Student: The target is a YjjG-family noncanonical pyrimidine nucleotidase from Bacillota: MKKYDFLIFDLDDTLLDFQDTEIKALESLFNKYEVPFNEESVSAYKAMNKKLWAEIEKGSLSKADLLNQRFAAFFELYEKKVDGQLAEKEYRSLLNLGHKMLDGALALLTALKNHGYTIVAGTNGIGITQRQRLTDAKIIDFFDDLFISEEVGFEKPNTQFFEAIFKKYPAMTKENTLMIGDSLSSDIKGATNAGIDSVWMNPTKAPHNGIESTYEVQTLDELLALLGEEVASME

The starting binder is a nanobody, numbered sequentially along its chain: EVQLVESGGGLVQPGRSLTLSCAASGFSIRFYFLGWYRQAPGKQRELVAAIFIDVTRYADSVKGRFTISRDNAKNSIYLQMNSLRPEDTALYYCAAFNALTLETYWGQGTQVTVSS

A model of the two together, with the target as the first chain:
Amino acid sequence: MKKYDFLIFDLDDTLLDFQDTEIKALESLFNKYEVPFNEESVSAYKAMNKKLWAEIEKGSLSKADLLNQRFAAFFELYEKKVDGQLAEKEYRSLLNLGHKMLDGALALLTALKNHGYTIVAGTNGIGITQRQRLTDAKIIDFFDDLFISEEVGFEKPNTQFFEAIFKKYPAMTKENTLMIGDSLSSDIKGATNAGIDSVWMNPTKAPHNGIESTYEVQTLDELLALLGEEVASME
Amino acid sequence: EVQLVESGGGLVQPGRSLTLSCAASGFSIRFYFLGWYRQAPGKQRELVAAIFIDVTRYADSVKGRFTISRDNAKNSIYLQMNSLRPEDTALYYCAAFNALTLETYWGQGTQVTVSS
């Protein structure tokens, strides 16, 4: 018997190259509003944005309110006054242009579907952005369902995010479900909070800093090999 | 009601330090753009220091001398002003930018005078 029947995949920096999509979108947006686009400004934005998403994941503030304010507030640091809701809408439109997959993503999804896994997406993010990117990458049909934090009403690592998944899929148990993601603070911690096994996608060999996954891989090919061994053992 | 109340201004000798405080009420400062501005007589108001989340920026004239900070538990913003110069003499305003309404809320200001 294979141990896992249900796979929960994060999208960005697990299957999709969000870093490529984000940097292109930021360049267009910064240039439009005449904010310097350079290493300093991009690093400052990314640091701010990382903390913003960490607060959203804690459930401390409204996601919509924070995201609609981030560009207005960030660009004010550069004395550029912008409509924050408009800038956020423009940014999301630019993100929807990006659908570059990480190497091995299509081969992985194809193999997993052929082996009868139930595959769902579990991502923190904006619903329309994530659906558009999966559609444009032509991989949306590999997913049996999509659980996006904006639509669920809770963020990873909150147990209520995972409880919403388990409620919709009663055959999912804590023993037959595997979480696959790149983020220690949302994906791996979320899996631990929910009592399910996890795979940490760690291409840079970063330290886990006390947040331990069940498995750790560096590439999607290694993930496929790991799951291939599990499938072979079910016989 | 949104309110910003500055305090800590005064007369100080060149080379000394002063800490300005700004108490906010009616909103949480945690995720607002927050800034200190100053206006010298006959000049336009200028940004001195700003903070959004963990990102700070400073006017060139105060870099290395002034530090903006916040205390979320006290809902307060601070400006530590070191190595004060006569050209720092101005009325100092605390400001918060509401990115949803596009309005800037201002305090009434606190006077800083640097002279012998």

Where does it sit?

Tutor: On a mostly helical surface, where the target's hydrophobic M48, L52 and L77 and small A72 and A73 lie among polar residues such as K51, E55, Q69 and E76. All structures and binding effects here are predictions and may be mistaken.

Student: What do the binder mutations R30S in CDR1 and R57D in CDR2 do?

Tutor: Together they are predicted to weaken binding, so the start remains the incumbent. R30 forms a salt bridge with target E55, while R57 lies against target L77 and Y78 and hydrogen-bonds to the L77 backbone. The variant cannot be placed reliably, so its contacts offer no explanation.

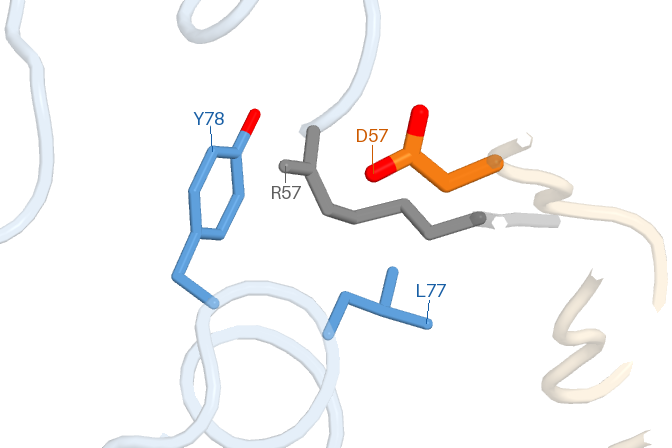
R57D beside target L77 and Y78, with the old side chain gray, the new one orange and target residues blue. Each close-up shows one of several predicted models, with close polar atoms joined by dashes; only those that persist from model to model count as bonds in the text.

Student: What about F33I in CDR1 with A99S in CDR3?

Tutor: That pair is far superior by the score, and both mutations carry forward. Position 33 trades contact with target L77 for A73, keeping E76. Serine 99 adds a hydrogen bond to target Q69, which alanine only touches, and reaches A72 and A73. Removing the bulky ring may let the binder settle closer, but this round cannot divide the credit.

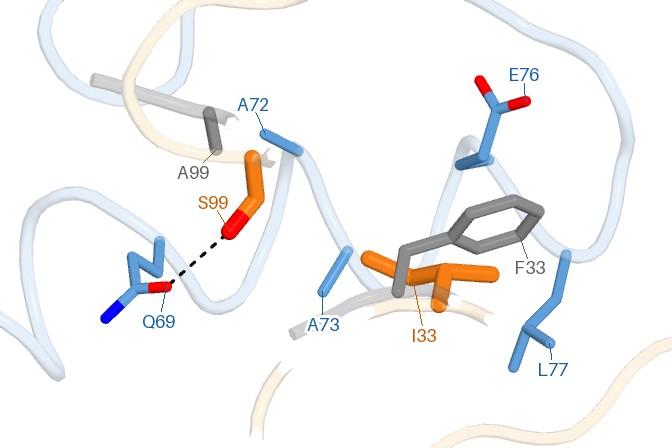
F33I and A99S with target Q69, A72, A73, E76 and L77.

Student: How does F31N in CDR1 fare?

Tutor: It is predicted to weaken binding greatly and is dropped. F31 rests against target E55 and L61, whereas the asparagine variant has no dependable pose. A small amide probably cannot replace the ring's broad packing surface.

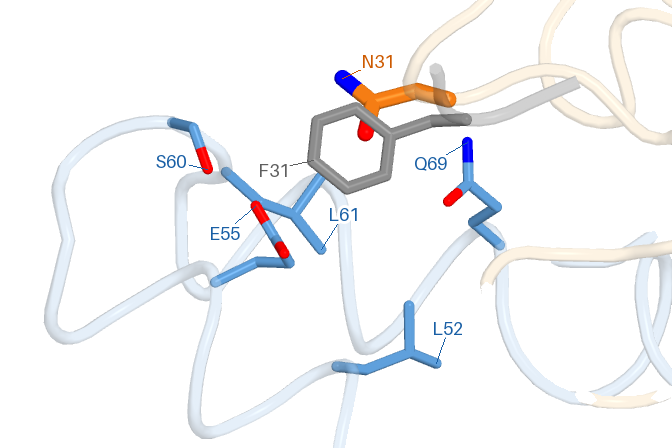
F31N with target L52, E55, S60, L61 and Q69.

Student: And D54E in CDR2?

Tutor: The score is about level, so D54 stays. Either acid forms a salt bridge with target K51, whose flexible side chain presumably accommodates the extra length.

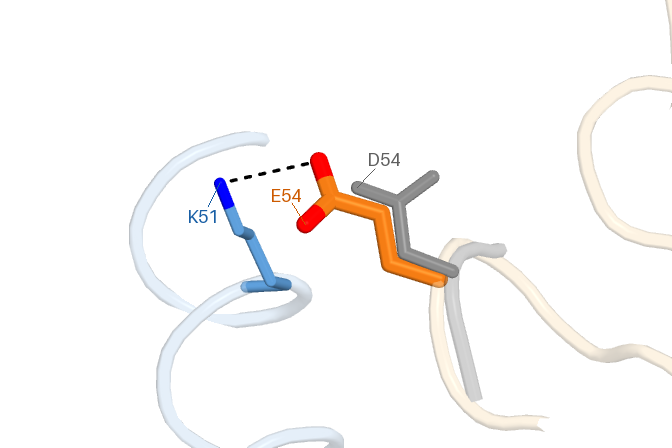
D54E beside target K51.

Student: Suppose CDR1 takes R30L and F31R together.

Tutor: The result is far inferior by the score, and neither is kept. Leucine 30 loses the salt bridge to target E55 and only grazes S60. Arginine 31 exchanges packing against target E55 and L61 for a backbone hydrogen bond with Q69, and binder F52 loses target L77. Given F31N, the missing ring is a likely contributor.

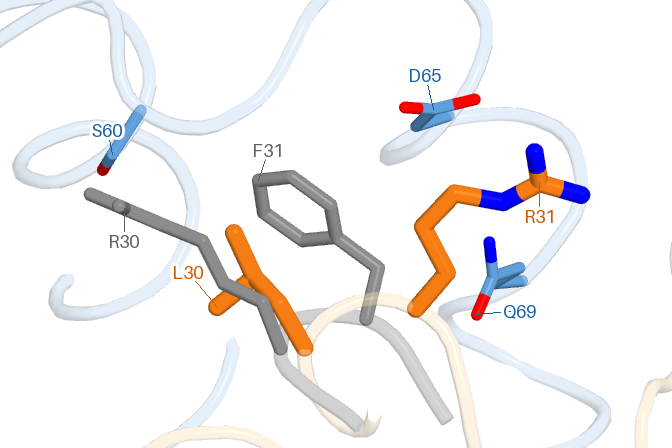
F31R and R30L near target S60, D65 and Q69, with the old binder laid onto the new pose.

Student: What happens with I33V in CDR1?

Tutor: It is predicted to strengthen binding and joins the incumbent. Valine keeps target A73 and E76 and adds L77, while binder L100 gains target N68. Valine is one carbon smaller but still branches next to the backbone, so it may fit this helix more snugly.

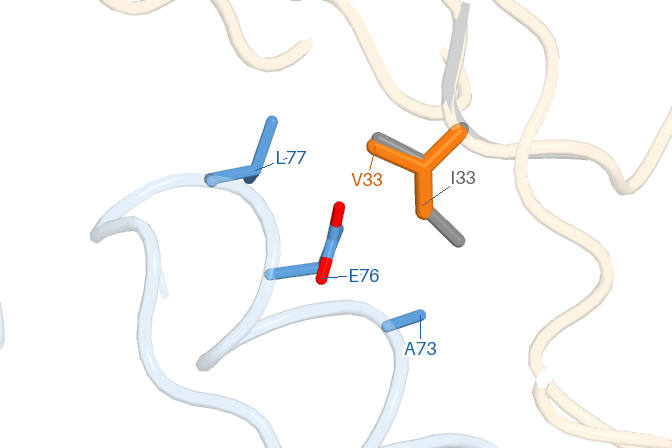
I33V with target A73, E76 and L77.

Student: How about F31Y with V33L in the same loop?

Tutor: They are predicted to weaken binding substantially, so the incumbent stands. Tyrosine 31 hydrogen-bonds to target E55 but loses phenylalanine's contacts with L52 and L61. Leucine 33 retains target E76 and L77 but loses A73. Its longer, differently branched shape may fit poorly, though both mutations give up packing.

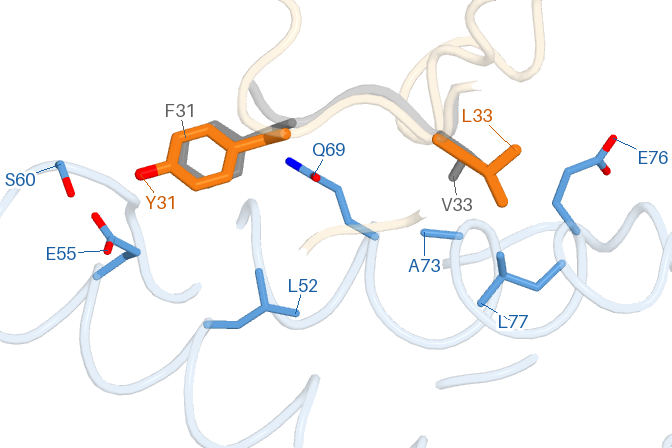
F31Y and V33L with target residues including L52, E55, A73, E76 and L77.

Student: What does V55I do in CDR2?

Tutor: Predicted binding is essentially unchanged, and V55 remains. Both side chains touch target M48 and L77, with isoleucine meeting A47 instead of A44. This hydrophobic patch seems to accept the extra carbon without rewarding it.

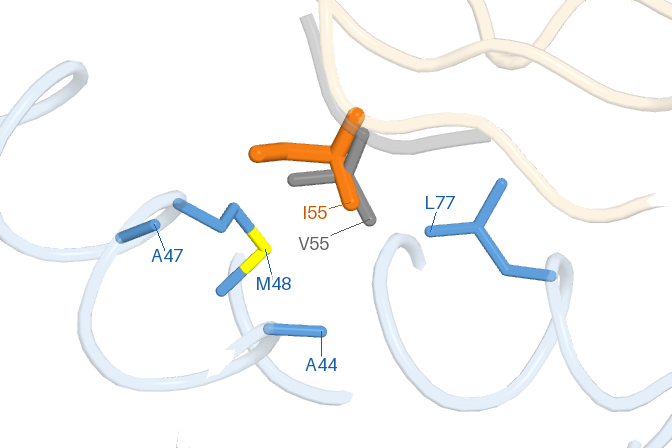
V55I with target A44, A47, M48 and L77.

Student: And R30N in CDR1?

Tutor: It scores about the same, so R30 is retained. Asparagine loses the salt bridge to target E55 and finds no lasting contact. That bridge may be worth little, as is common when water competes for the charges. This also casts suspicion on the partner mutations in the earlier R30 rounds, although those use different replacements.

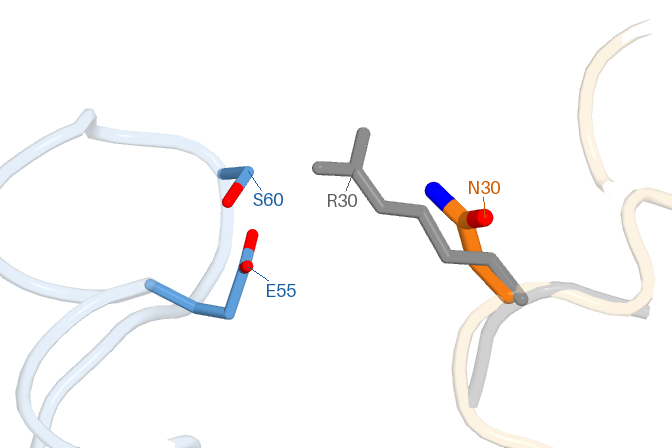
R30N near target E55 and S60.

Student: What if F31Y in CDR1 comes with L100Y in CDR3?

Tutor: That roughly ties with the incumbent by the score and is not adopted. Here tyrosine 31 loses target L52 but keeps L61, and hydrogen-bonds to E55 and the S60 backbone. Tyrosine 100 gives up leucine's contacts with target D65 and N68, staying against Q69 and adding a backbone hydrogen bond. Tyrosine can therefore be tolerated at 31. V33L may explain the earlier loss, unless L100Y is compensating here.

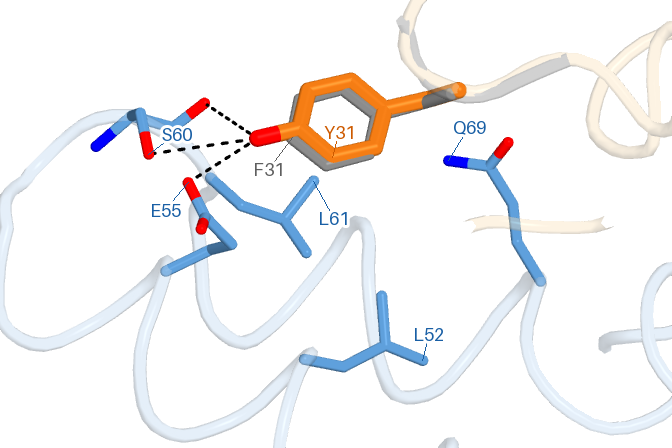
F31Y with target L52, E55, S60, L61 and Q69.

Student: What comes of V55M in CDR2 plus F97K in CDR3?

Tutor: The variant is far inferior by the score and is set aside. Methionine touches target A44, M48 and L77, just as valine does. Lysine 97 adds a salt bridge to target E76, where phenylalanine simply packs, but also approaches the positive K81. Binder S99 loses its hydrogen bond to target Q69. Repulsion or loss of the ring may outweigh the bridge, though methionine could share the blame.

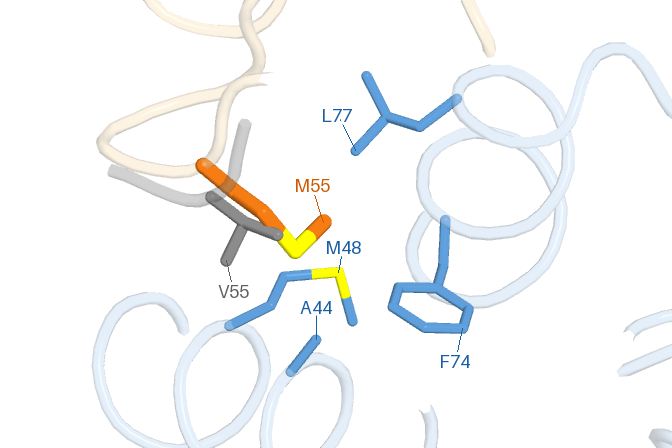
V55M with target A44, M48, F74 and L77.

Student: How do I51T in CDR2 and L102V in CDR3 compare?

Tutor: They make little difference to predicted binding, and neither carries forward. Position 51 only brushes target L77 either way. Leucine 102 skims target A72, V82 and D83, and valine just V82. Binder F97 gains target K81, but both mutated positions appear peripheral.

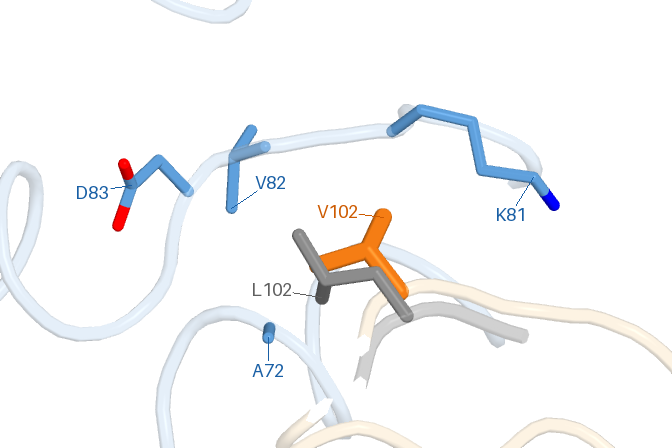
L102V near target A72, K81, V82 and D83.

Student: What about S99G in CDR3?

Tutor: It is about equal by the score, so serine stays. Glycine loses the hydrogen bond to target Q69 and has only faint contact with N68, Q69 and A72, while binder F97 picks up target A72. The hydroxyl seems dispensable, which suggests that F33I supplies much of the earlier paired gain.

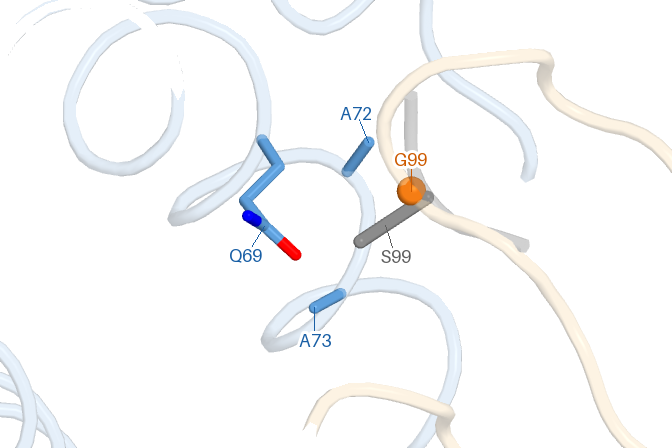
S99G with target Q69, A72 and A73.

Student: And I53W in CDR2 with T104W in CDR3?

Tutor: Predicted binding hardly moves, and the incumbent holds. Tryptophan 53 keeps target K51 and L52 and adds E55 and L66. Position 104 goes from grazing target K81 to resting on E76. However, binder F52 loses target L52, binder L100 loses target N68, and binder R30 nears the target's positive K58. The gains and costs may cancel.

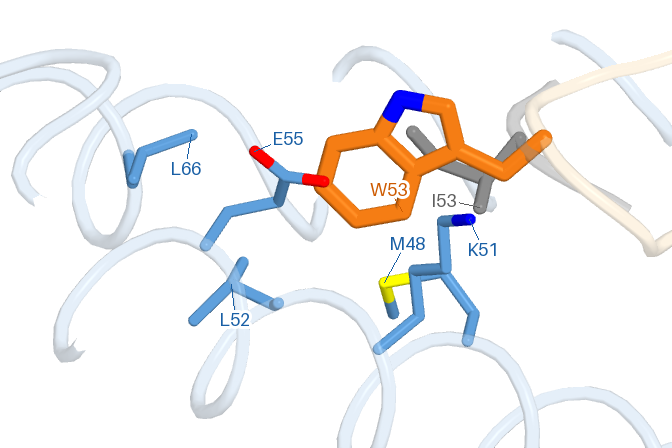
I53W with target M48, K51, L52, E55 and L66.

Student: What do R57E in CDR2 and L100I in CDR3 do?

Tutor: They are predicted to weaken binding and are not kept. Glutamate 57 preserves arginine's packing against target L77 and Y78 and hydrogen-bonds to Y78, but sits near the negative E40. Isoleucine 100 keeps target Q69 while losing D65 and N68. Both rounds with an acid at 57 fare worse, consistent with repulsion, but neither isolates it.

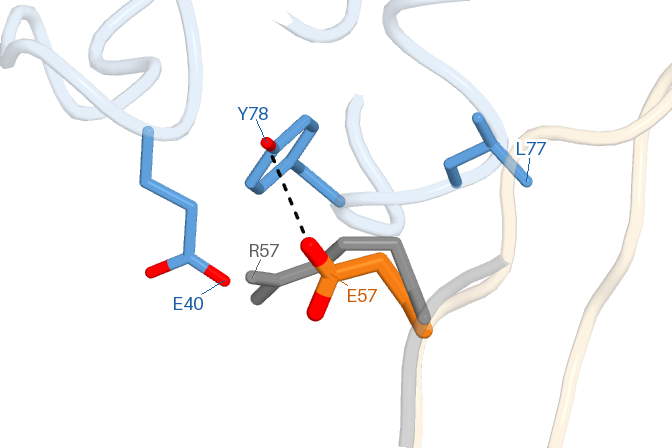
R57E with target E40, L77 and Y78.

Student: Which design ranks highest overall?

Tutor: The one carrying F33V and A99S relative to the start. It is far superior to the start by the score, and its predicted interface is moderately confident: EVQLVESGGGLVQPGRSLTLSCAASGFSIRFYVLGWYRQAPGKQRELVAAIFIDVTRYADSVKGRFTISRDNAKNSIYLQMNSLRPEDTALYYCAAFNSLTLETYWGQGTQVTVSS

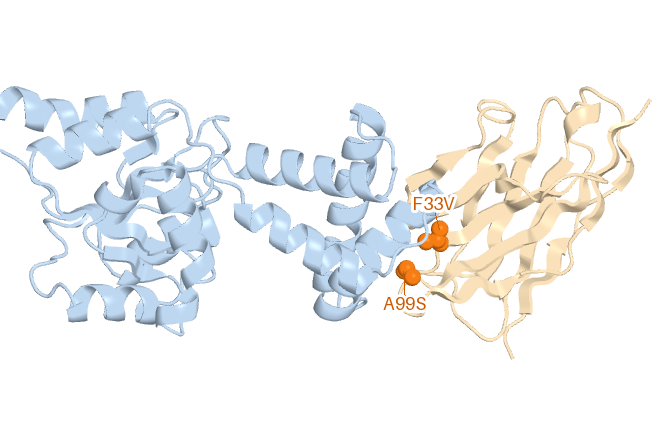
The whole final complex, with the target pale blue, the binder pale orange and the side chains changed by F33V and A99S as orange spheres.

Student: So what does this target want from a binder?

Tutor: The predictions favor an aromatic ring at binder position 31, against target L52, E55 and L61, and a compact valine at 33, against A73, E76 and L77. Binder F52, which is never varied, joins I53 and V55 in covering the target's hydrophobic M48, L52 and L77. Either acid at 54 pairs with target K51. Paired mutations tentatively support keeping binder R57 and F97, while positions 30 and 99 tolerate losing their polar contacts.

The predictions argue against giving up the ring at 31 and, less firmly, against leucine or phenylalanine at 33, an acid at 57, or lysine at 97 combined with methionine at 55. They favor closely fitting hydrophobic side chains over simply adding bulk or polar bonds.